# Editing a minibinder against an HTH LytTR-type domain-containing protein

The target was a bacterial HTH LytTR-type domain-containing protein.

Target sequence: MKLTMNRITQGEDEVIIKFREMNERIEAIAGMVQGNGCKICAYENGQMYLVLPEHIYYLESVDGITFAYLKDKVCKVQMSLLEASVCYGDRGFFRCAKSMVINIYRIDHLKSEPGNRILATMENGEKVMISRKYAKGLRQILKGGAEEDVYEL

Starting binder sequence: NEEEEDSRRRSALYFEIRREFQDAEFLAYDLGFDDEEIEIVSEVARAAKRVAFALVDPVYRDPEKLKAFRAFLQASVNALVALIEEIYREKNQ

Co-folded model of the target and the binder:
């Protein structure tokens, strides 16, 4: 295992992990980085990158793989939807469907839809449907988070 | 650099095709599909979006491979829309 360290003069500190296969040692290193801060491990071309939660607009899980959608980029992240909603709930992560977590701080606006659903338009123009099962919870968060004028949402 | 710019461009193409799959899924909502029908459409759309994610793979820097894959993805979007319309016709007979 090789260690490379580069001093930077601007930007935030970053950790890049190159690995052939995921194993307990690599997971432990990534966990130390995540547990020490607010950053999330993302993957591209066999490399790990750290992403700030506030840069993620929403997450989608497909066959156990979690995709993170940023302003104009998509990547894989080492995080379950349960972990996202539990560990980053204070960062705006809310379970909005069986397979999706939304960042409520990145919502531009909401629209009520038939069937007690809510359509969220994100700040980058992407749309996310909040299913009826989760819509009640979103309305409760909006009520509890501030003095809200729109209770029908 | 050129590699990062190409990667962003391919990600933008993925967002574009993903939006088309999402629009097809929203069509099912607009047509009043029930929860079971929505789940079927959503599962197909999610699977198709997983396949479409390959657009960000460096192999698609090759313009001929990219062109072929985009054509395949577009045909897949059209097929999903056709399936949704067929389900709608059957439930309204």
């Amino acid at each position: 295992m090789k260690l490379t360290m580069n001093r930077i003069t601007q930007g935030e500190d970053e950790v890049i992990i190159k690995f052939r296969e995921m194993n307990e040692r690599i997971e432990a290193i990534a966990g130390m980085v995540q547990g020490n801060g607010c950053k999330i491990c993302a993957y591209e071309n066999g490399q790990m990158y750290l992403v700030l939660p506030e840069h993620i607009y929403y997450l989608e899980s497909v066959d156990g793989i979690t995709f993170a959608y940023l302003k104009d980029k998509v990547c894989k992240v080492q995080m379950s939807l349960l972990e996202a909603s539990v560990c980053y709930g204070d960062r705006g992560f809310f379970r909005c469907a069986k397979s999706m977590v939304i960042n409520i701080y990145r919502i531009d606006h909401l629209k009520s839809e038939p069937g007690n659903r809510i359509l969220a338009t994100m700040e980058n123009g992407e749309k996310v449907m909040i299913s009826r099962k989760y819509a009640k919870g979103l309305r409760q968060i909006l009520k509890g988070g501030a003095e809200e004028d729109v209770y029908e949402l | 650099n050129e590699e990062e710019e190409d990667s962003r461009r391919r990600s933008a193409l993925y967002f574009e095709i993903r939006r088309e799959f999402q629009d097809a899924e929203f069509l099912a909502y607009d047509l009043g599909f029930d929860d079971e029908e929505i789940e079927i459409v959503s599962e197909v759309a999610r699977a198709a979006k997983r396949v479409a994610f390959a657009l960000v793979d460096p192999v698609y820097r090759d313009p001929e491979k990219l062109k072929a894959f985009r054509a395949f993805l577009q045909a897949s979007v059209n097929a999903l829309v056709a399936l949704i319309e067929e389900i709608y016709r059957e439930k309204n007979q």

The structures and binding changes described here were all computed predictions, not laboratory observations.

## R18L

What R18L did to predicted binding was leave it about as it was. In the binder's first helix, Arg18 had lain against target Tyr58 and Tyr69, hydrogen-bonded to both, and formed salt bridges with target Glu60 and Glu126. Leucine kept only the packing against Tyr69. Burying a charge is costly, so perhaps those polar bonds had brought little net gain. The parent, meaning the best design so far, kept its arginine.

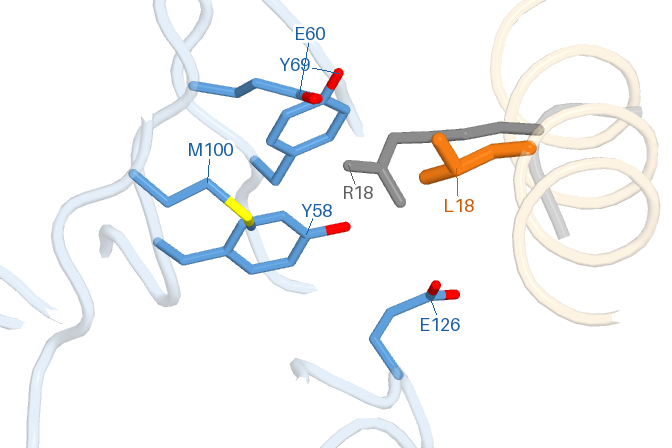
R18L, with the old side chain in gray, the new one in orange, and target Tyr58, Glu60, Tyr69, Met100 and Glu126 in blue. Dashes in these pictures mark polar contacts in a single prediction; the text goes by what most predictions agree on, which may be fewer bonds.

## Q22E

So here was the deal with the Q22E candidate: it was predicted to bind worse than the parent. Gln22, in the binder's first helix, had hydrogen-bonded to the backbone of target Lys127. With glutamate, the binder could not be placed reliably. Glutamine can donate a hydrogen bond and charged glutamate cannot, which may have mattered beside that backbone. Gln22 stayed.

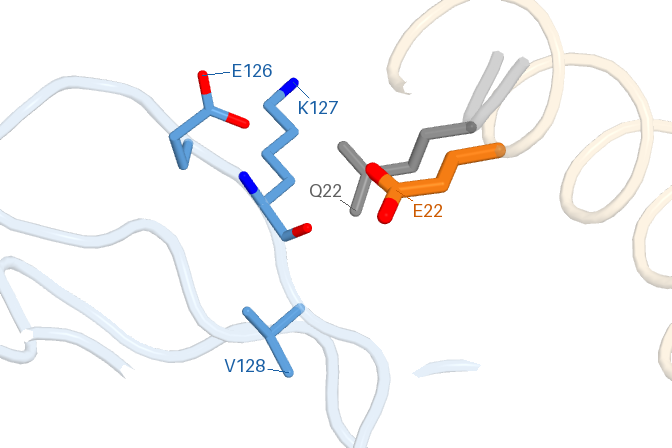
Q22E beside target Glu126, Lys127 and Val128.

## V56L

According to the structural model, V56L left binding essentially unaffected. Val56, in the binder's second helix, had only grazed target Val74, and leucine merely brushed Val74 and Asn45. Elsewhere, binder Arg19 lost its salt bridge to target Glu126. A larger hydrophobic group apparently had little to grip at this edge, and the edit was set aside.

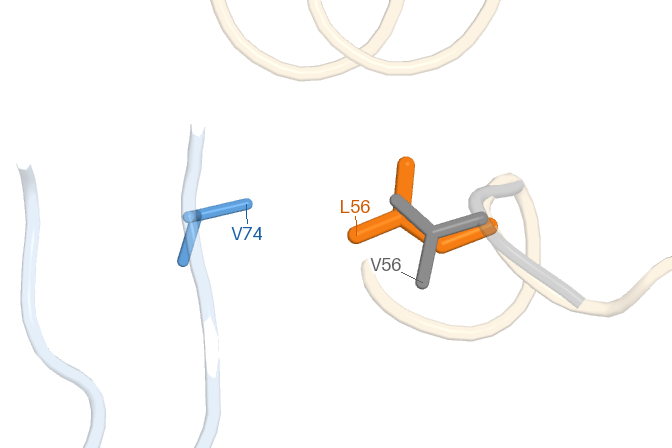
V56L beside target Val74.

## E20R and R50K

The candidate with E20R and R50K looked, in the prediction, like a better binder than the parent. Position 20, in the binder's first helix, made no lasting target contact with either side chain. In the second helix, Lys50 did what Arg50 had done, resting against target Val62 and pairing with Asp63. The contacts did not explain the gain, and neither edit could be credited alone. Both were carried forward.

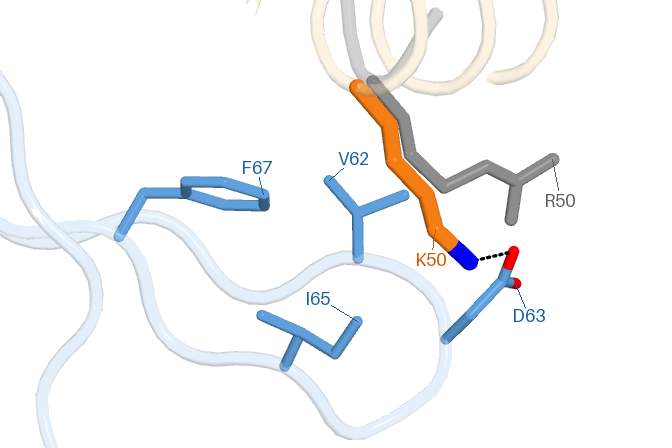
R50K with target Val62, Asp63, Ile65 and Phe67.

## V56N

Predicted binding after V56N: greatly improved. In this parent, the backbone of binder Val56 had hydrogen-bonded to target Asn45, whereas Asn56 had no persistent partner on the target.

The other changes came in the binder's first helix. Arg10 gained a salt bridge to target Glu44, and Ser11 settled against target Lys73 and hydrogen-bonded to the backbone of Val74. Meanwhile, binder Tyr14 let go of target Tyr69, and binder Arg18 lost its hydrogen bond to target Tyr58. The benefit may therefore have been indirect, through a shift in how the binder sat. V56N joined the parent.

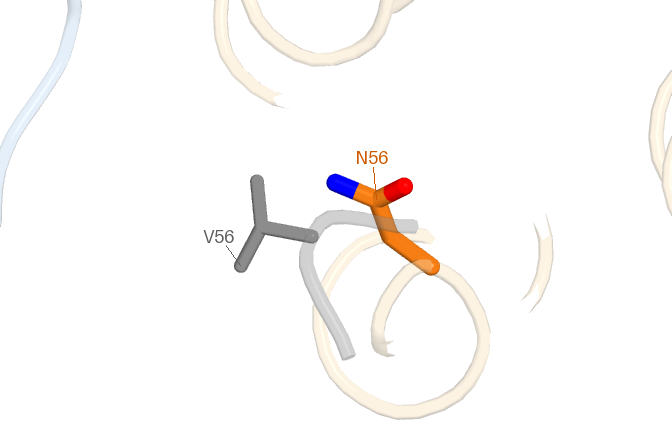
V56N, with the old binder laid onto the new pose and no target residue near enough to draw.

## F15I and E36D

Applied together, F15I and E36D were predicted to be highly detrimental to binding. Phe15, in the binder's first helix, had nestled among target Tyr69, Asp72, Lys73, Val74 and Glu126, while Glu36, in its second helix, had no stable contact. The candidate gave no trustworthy bound arrangement. Suspicion fell on losing the well-fitted Phe15, though this pair alone could not settle the matter. Neither edit was kept.

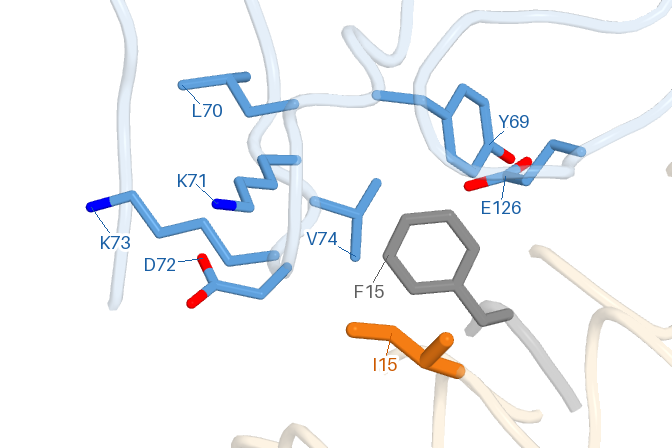
F15I with target Tyr69 through Val74, and Glu126.

## K50H

What K50H did to modelled binding was very little. Binder Lys50 had lain against target Asp63 and formed a salt bridge with it. Histidine stayed in contact and offered a hydrogen bond instead, while binder Arg18 gained a salt bridge to target Glu60. The aspartate seemed to accept different polar partners. The parent retained Lys50.

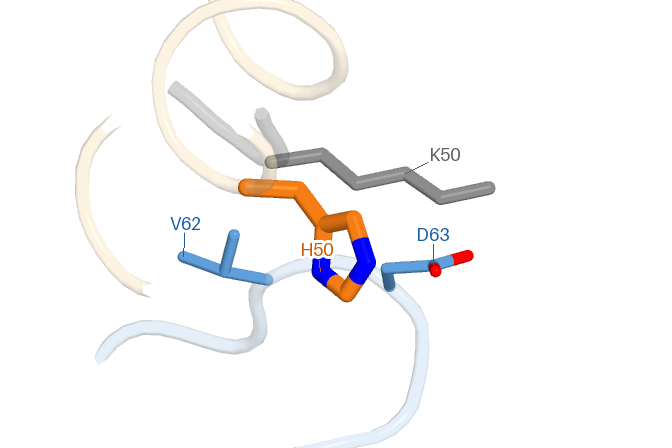
K50H beside target Val62 and Asp63.

## F15I

Here was the deal with F15I on its own: it was predicted to bind far worse than the parent. Again the binder had no dependable placement, so this edit was enough to do the damage without E36D. Branched isoleucine probably could not reproduce the fit of the flat phenyl ring among target Tyr69, Asp72 through Val74, and Glu126. Phe15 remained.

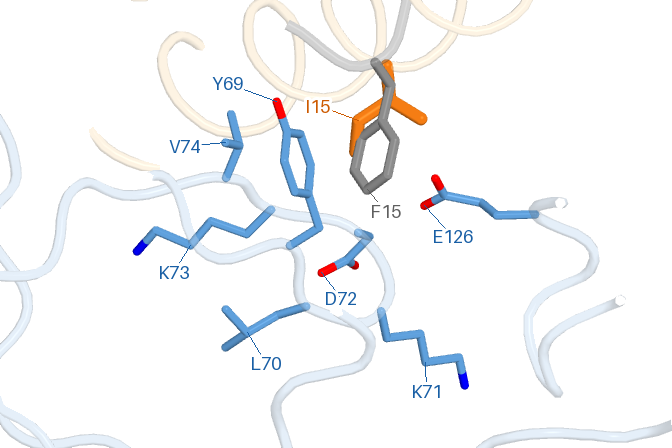
F15I among target residues including Tyr69, Asp72, Lys73, Val74 and Glu126.

## S7Y

According to the structural model, S7Y sharply decreased binding. Ser7, early in the binder's first helix, had hydrogen-bonded to target Glu44. Tyrosine did so too and added packing against it, and binder Arg18, Lys50 and Phe53 also gained contacts. But binder Arg10 lost its salt bridge to Glu44, and binder Ser11 lost its hold on target Lys73 and the Val74 backbone. The bulky ring may have displaced this end of the helix. The edit was dropped.

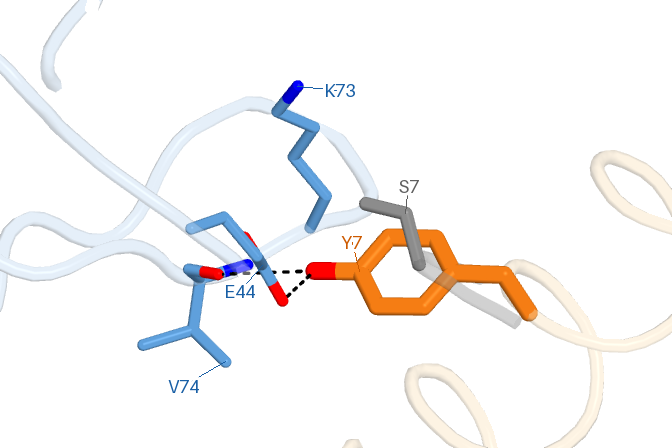
S7Y with target Glu44, Lys73 and Val74.

## F15Y

The F15Y candidate looked, as modelled, like a far worse binder than the parent. Tyrosine added just a hydroxyl to the ring that had sat between target Tyr69, Glu126 and their neighbours, yet no reliable complex emerged. Taken with the isoleucine result, this suggested a site closely matched to phenylalanine, where a hydroxyl either lacked room or was costly to bury. The parent kept Phe15.

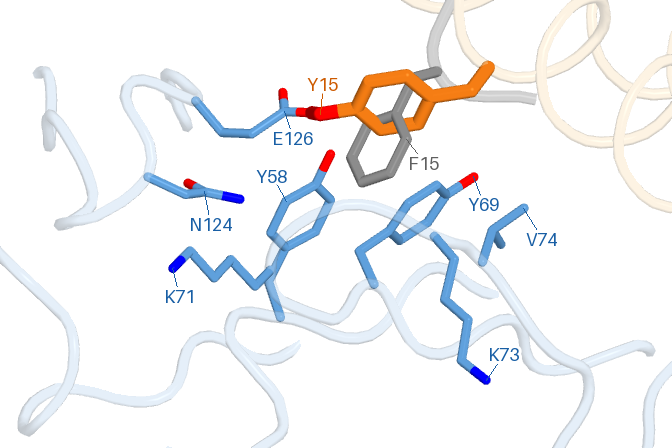
F15Y among target residues including Tyr58, Tyr69, Lys73, Asn124 and Glu126.

## Y14F

Computed binding after Y14F: about unchanged. In the binder's first helix, phenylalanine leaned on target Phe67 and Val74 just as Tyr14 had, suggesting that the ring did the work and the hydroxyl was dispensable. Binder Arg10 lost its salt bridge to target Glu44 without evident cost. With no clear gain, Tyr14 stayed.

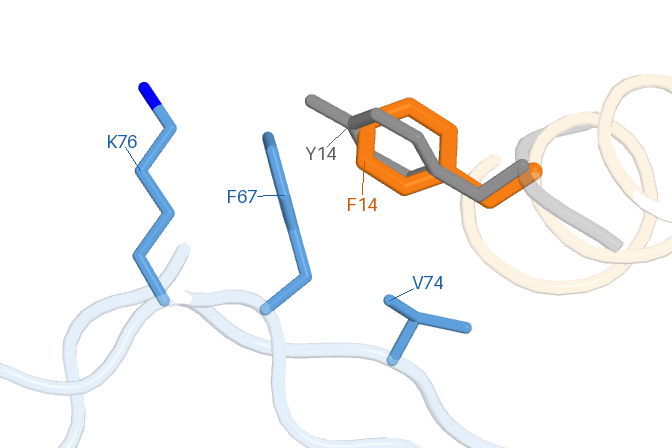
Y14F with target Phe67, Val74 and Lys76.

## L66V

Applied to this binder, L66V was predicted to be beneficial for binding. Position 66 lay in the binder's third helix, where neither leucine nor valine steadily touched the target. Elsewhere, binder Phe26 gained contact with target Leu119. The smaller side chain might have adjusted how the helices fitted together, but that link was uncertain. This candidate became the parent.

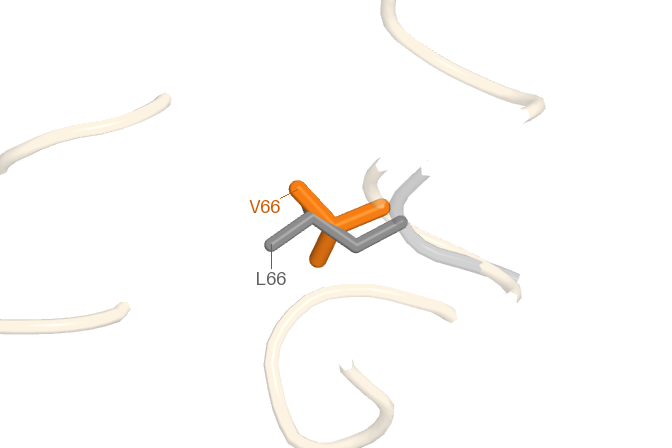
L66V, with no target residue near enough to draw.

## S11V

What S11V did to predicted binding was weaken it greatly. Binder Ser11 had sat against target Lys73 and Val74, hydrogen-bonding to the latter's backbone. Valine, lacking a hydroxyl, lost that bond and touched target Asp72 and Lys73, while binder Phe15 lost contact with those same residues. A new hydrogen bond from binder Arg10 to the Val74 backbone evidently did not compensate. This spot seemed to need a small polar side chain, and Ser11 was retained.

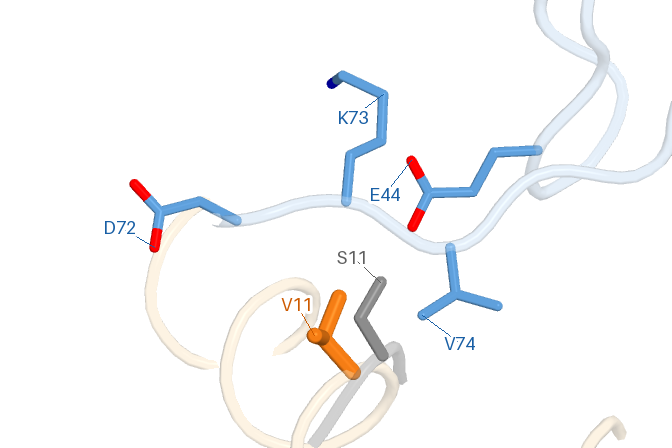
S11V with target Glu44, Asp72, Lys73 and Val74.

## R70L

So here was the deal with the R70L candidate: it was expected to bind worse than the parent. Neither side chain, in the binder's third helix, engaged the target consistently. Farther away, binder Asp57 lost its salt bridge to target Lys76, while binder Arg46 and Phe53 gained contacts with target Ser99 and Ile65, respectively. These mixed changes offered no clear explanation. Arg70 stayed.

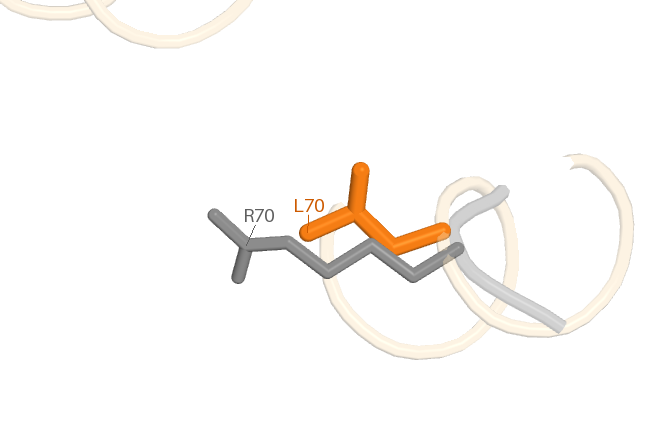
R70L, with no target residue close enough to show.

## F26I and D34K

According to the structural model, F26I with D34K greatly decreased binding. Phe26, in the binder's first helix, had covered target Leu119, Lys127 and Met129, but isoleucine reached only Leu119. Asp34, in a binder loop, had skimmed target Arg117, and lysine made no lasting contact.

Among other shifts, binder Arg18 and Glu43 lost their salt bridges to target Glu126 and Lys98, and binder Asp30 came near the similarly charged target Glu113. Reduced hydrophobic coverage and a positive charge near Arg117 could each have hurt, and their effects could not be separated. Both edits were discarded.

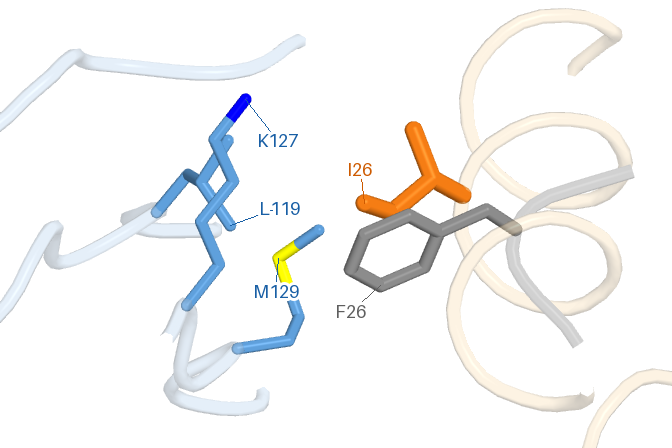
F26I with target Leu119, Lys127 and Met129.

## I38W

Predicted binding after I38W: greatly reduced. Ile38, in the binder's second helix, had made only glancing contact with target Arg117, and tryptophan did the same, so the contacts did not account for the loss. The large ring may have strained the binder's own packing. The parent was unchanged.

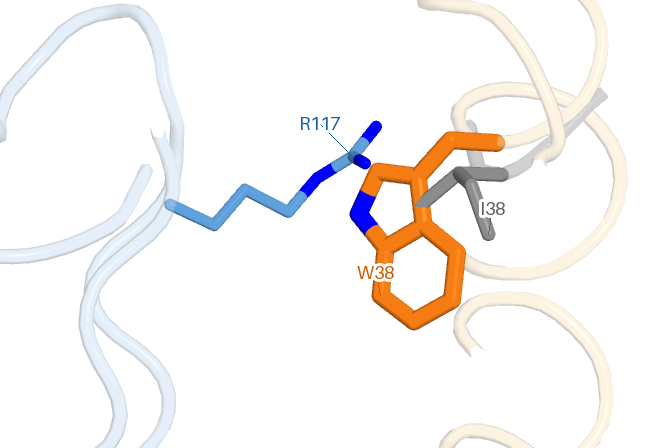
I38W beside target Arg117.

## E20R, R50K, V56N and L66V together

The best design overall carried E20R, R50K, V56N and L66V. It was predicted to bind far better than the start, and its interface was modelled with confidence.

Final binder sequence: NEEEEDSRRRSALYFEIRRRFQDAEFLAYDLGFDDEEIEIVSEVARAAKKVAFALNDPVYRDPEKVKAFRAFLQASVNALVALIEEIYREKNQ

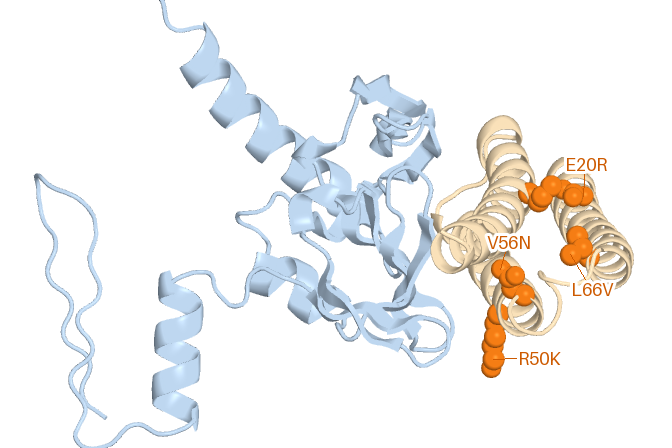
The whole final complex, with the target in pale blue, the binder in pale orange, and the side chains changed by E20R, R50K, V56N and L66V as orange spheres.

So what did this target want? Along the binder's first helix, the predictions favored small residues at 7 and 11, with Ser11 bonding to the backbone of target Val74. They favored phenylalanine specifically at 15, and glutamine at 22 facing the backbone of target Lys127. Either tyrosine or phenylalanine served at 14, and position 18 tolerated leucine. Binder Phe26 covered the patch around target Leu119 and Met129, though its importance was never tested alone.

Beyond that helix, the modelled interface paired opposite charges: binder Asp35 with target Arg117 and Arg132, binder Glu39 and Glu43 with target Lys98, binder Lys49 with target Glu60, and binder Asp57 with target Lys76. Position 50 could meet target Asp63 with lysine or histidine, while binder Phe53 supplied a hydrophobic face for target Val62 and Phe67.

The predictions also favored Asn56, Val66, Arg70 and Ile38 in the binder, despite their having little or no target contact. Above all, they favored preserving the close fit of the first helix, which meant avoiding bulk at 7, a branched hydrophobic residue at 11, isoleucine or tyrosine at 15, and a negative charge at 22.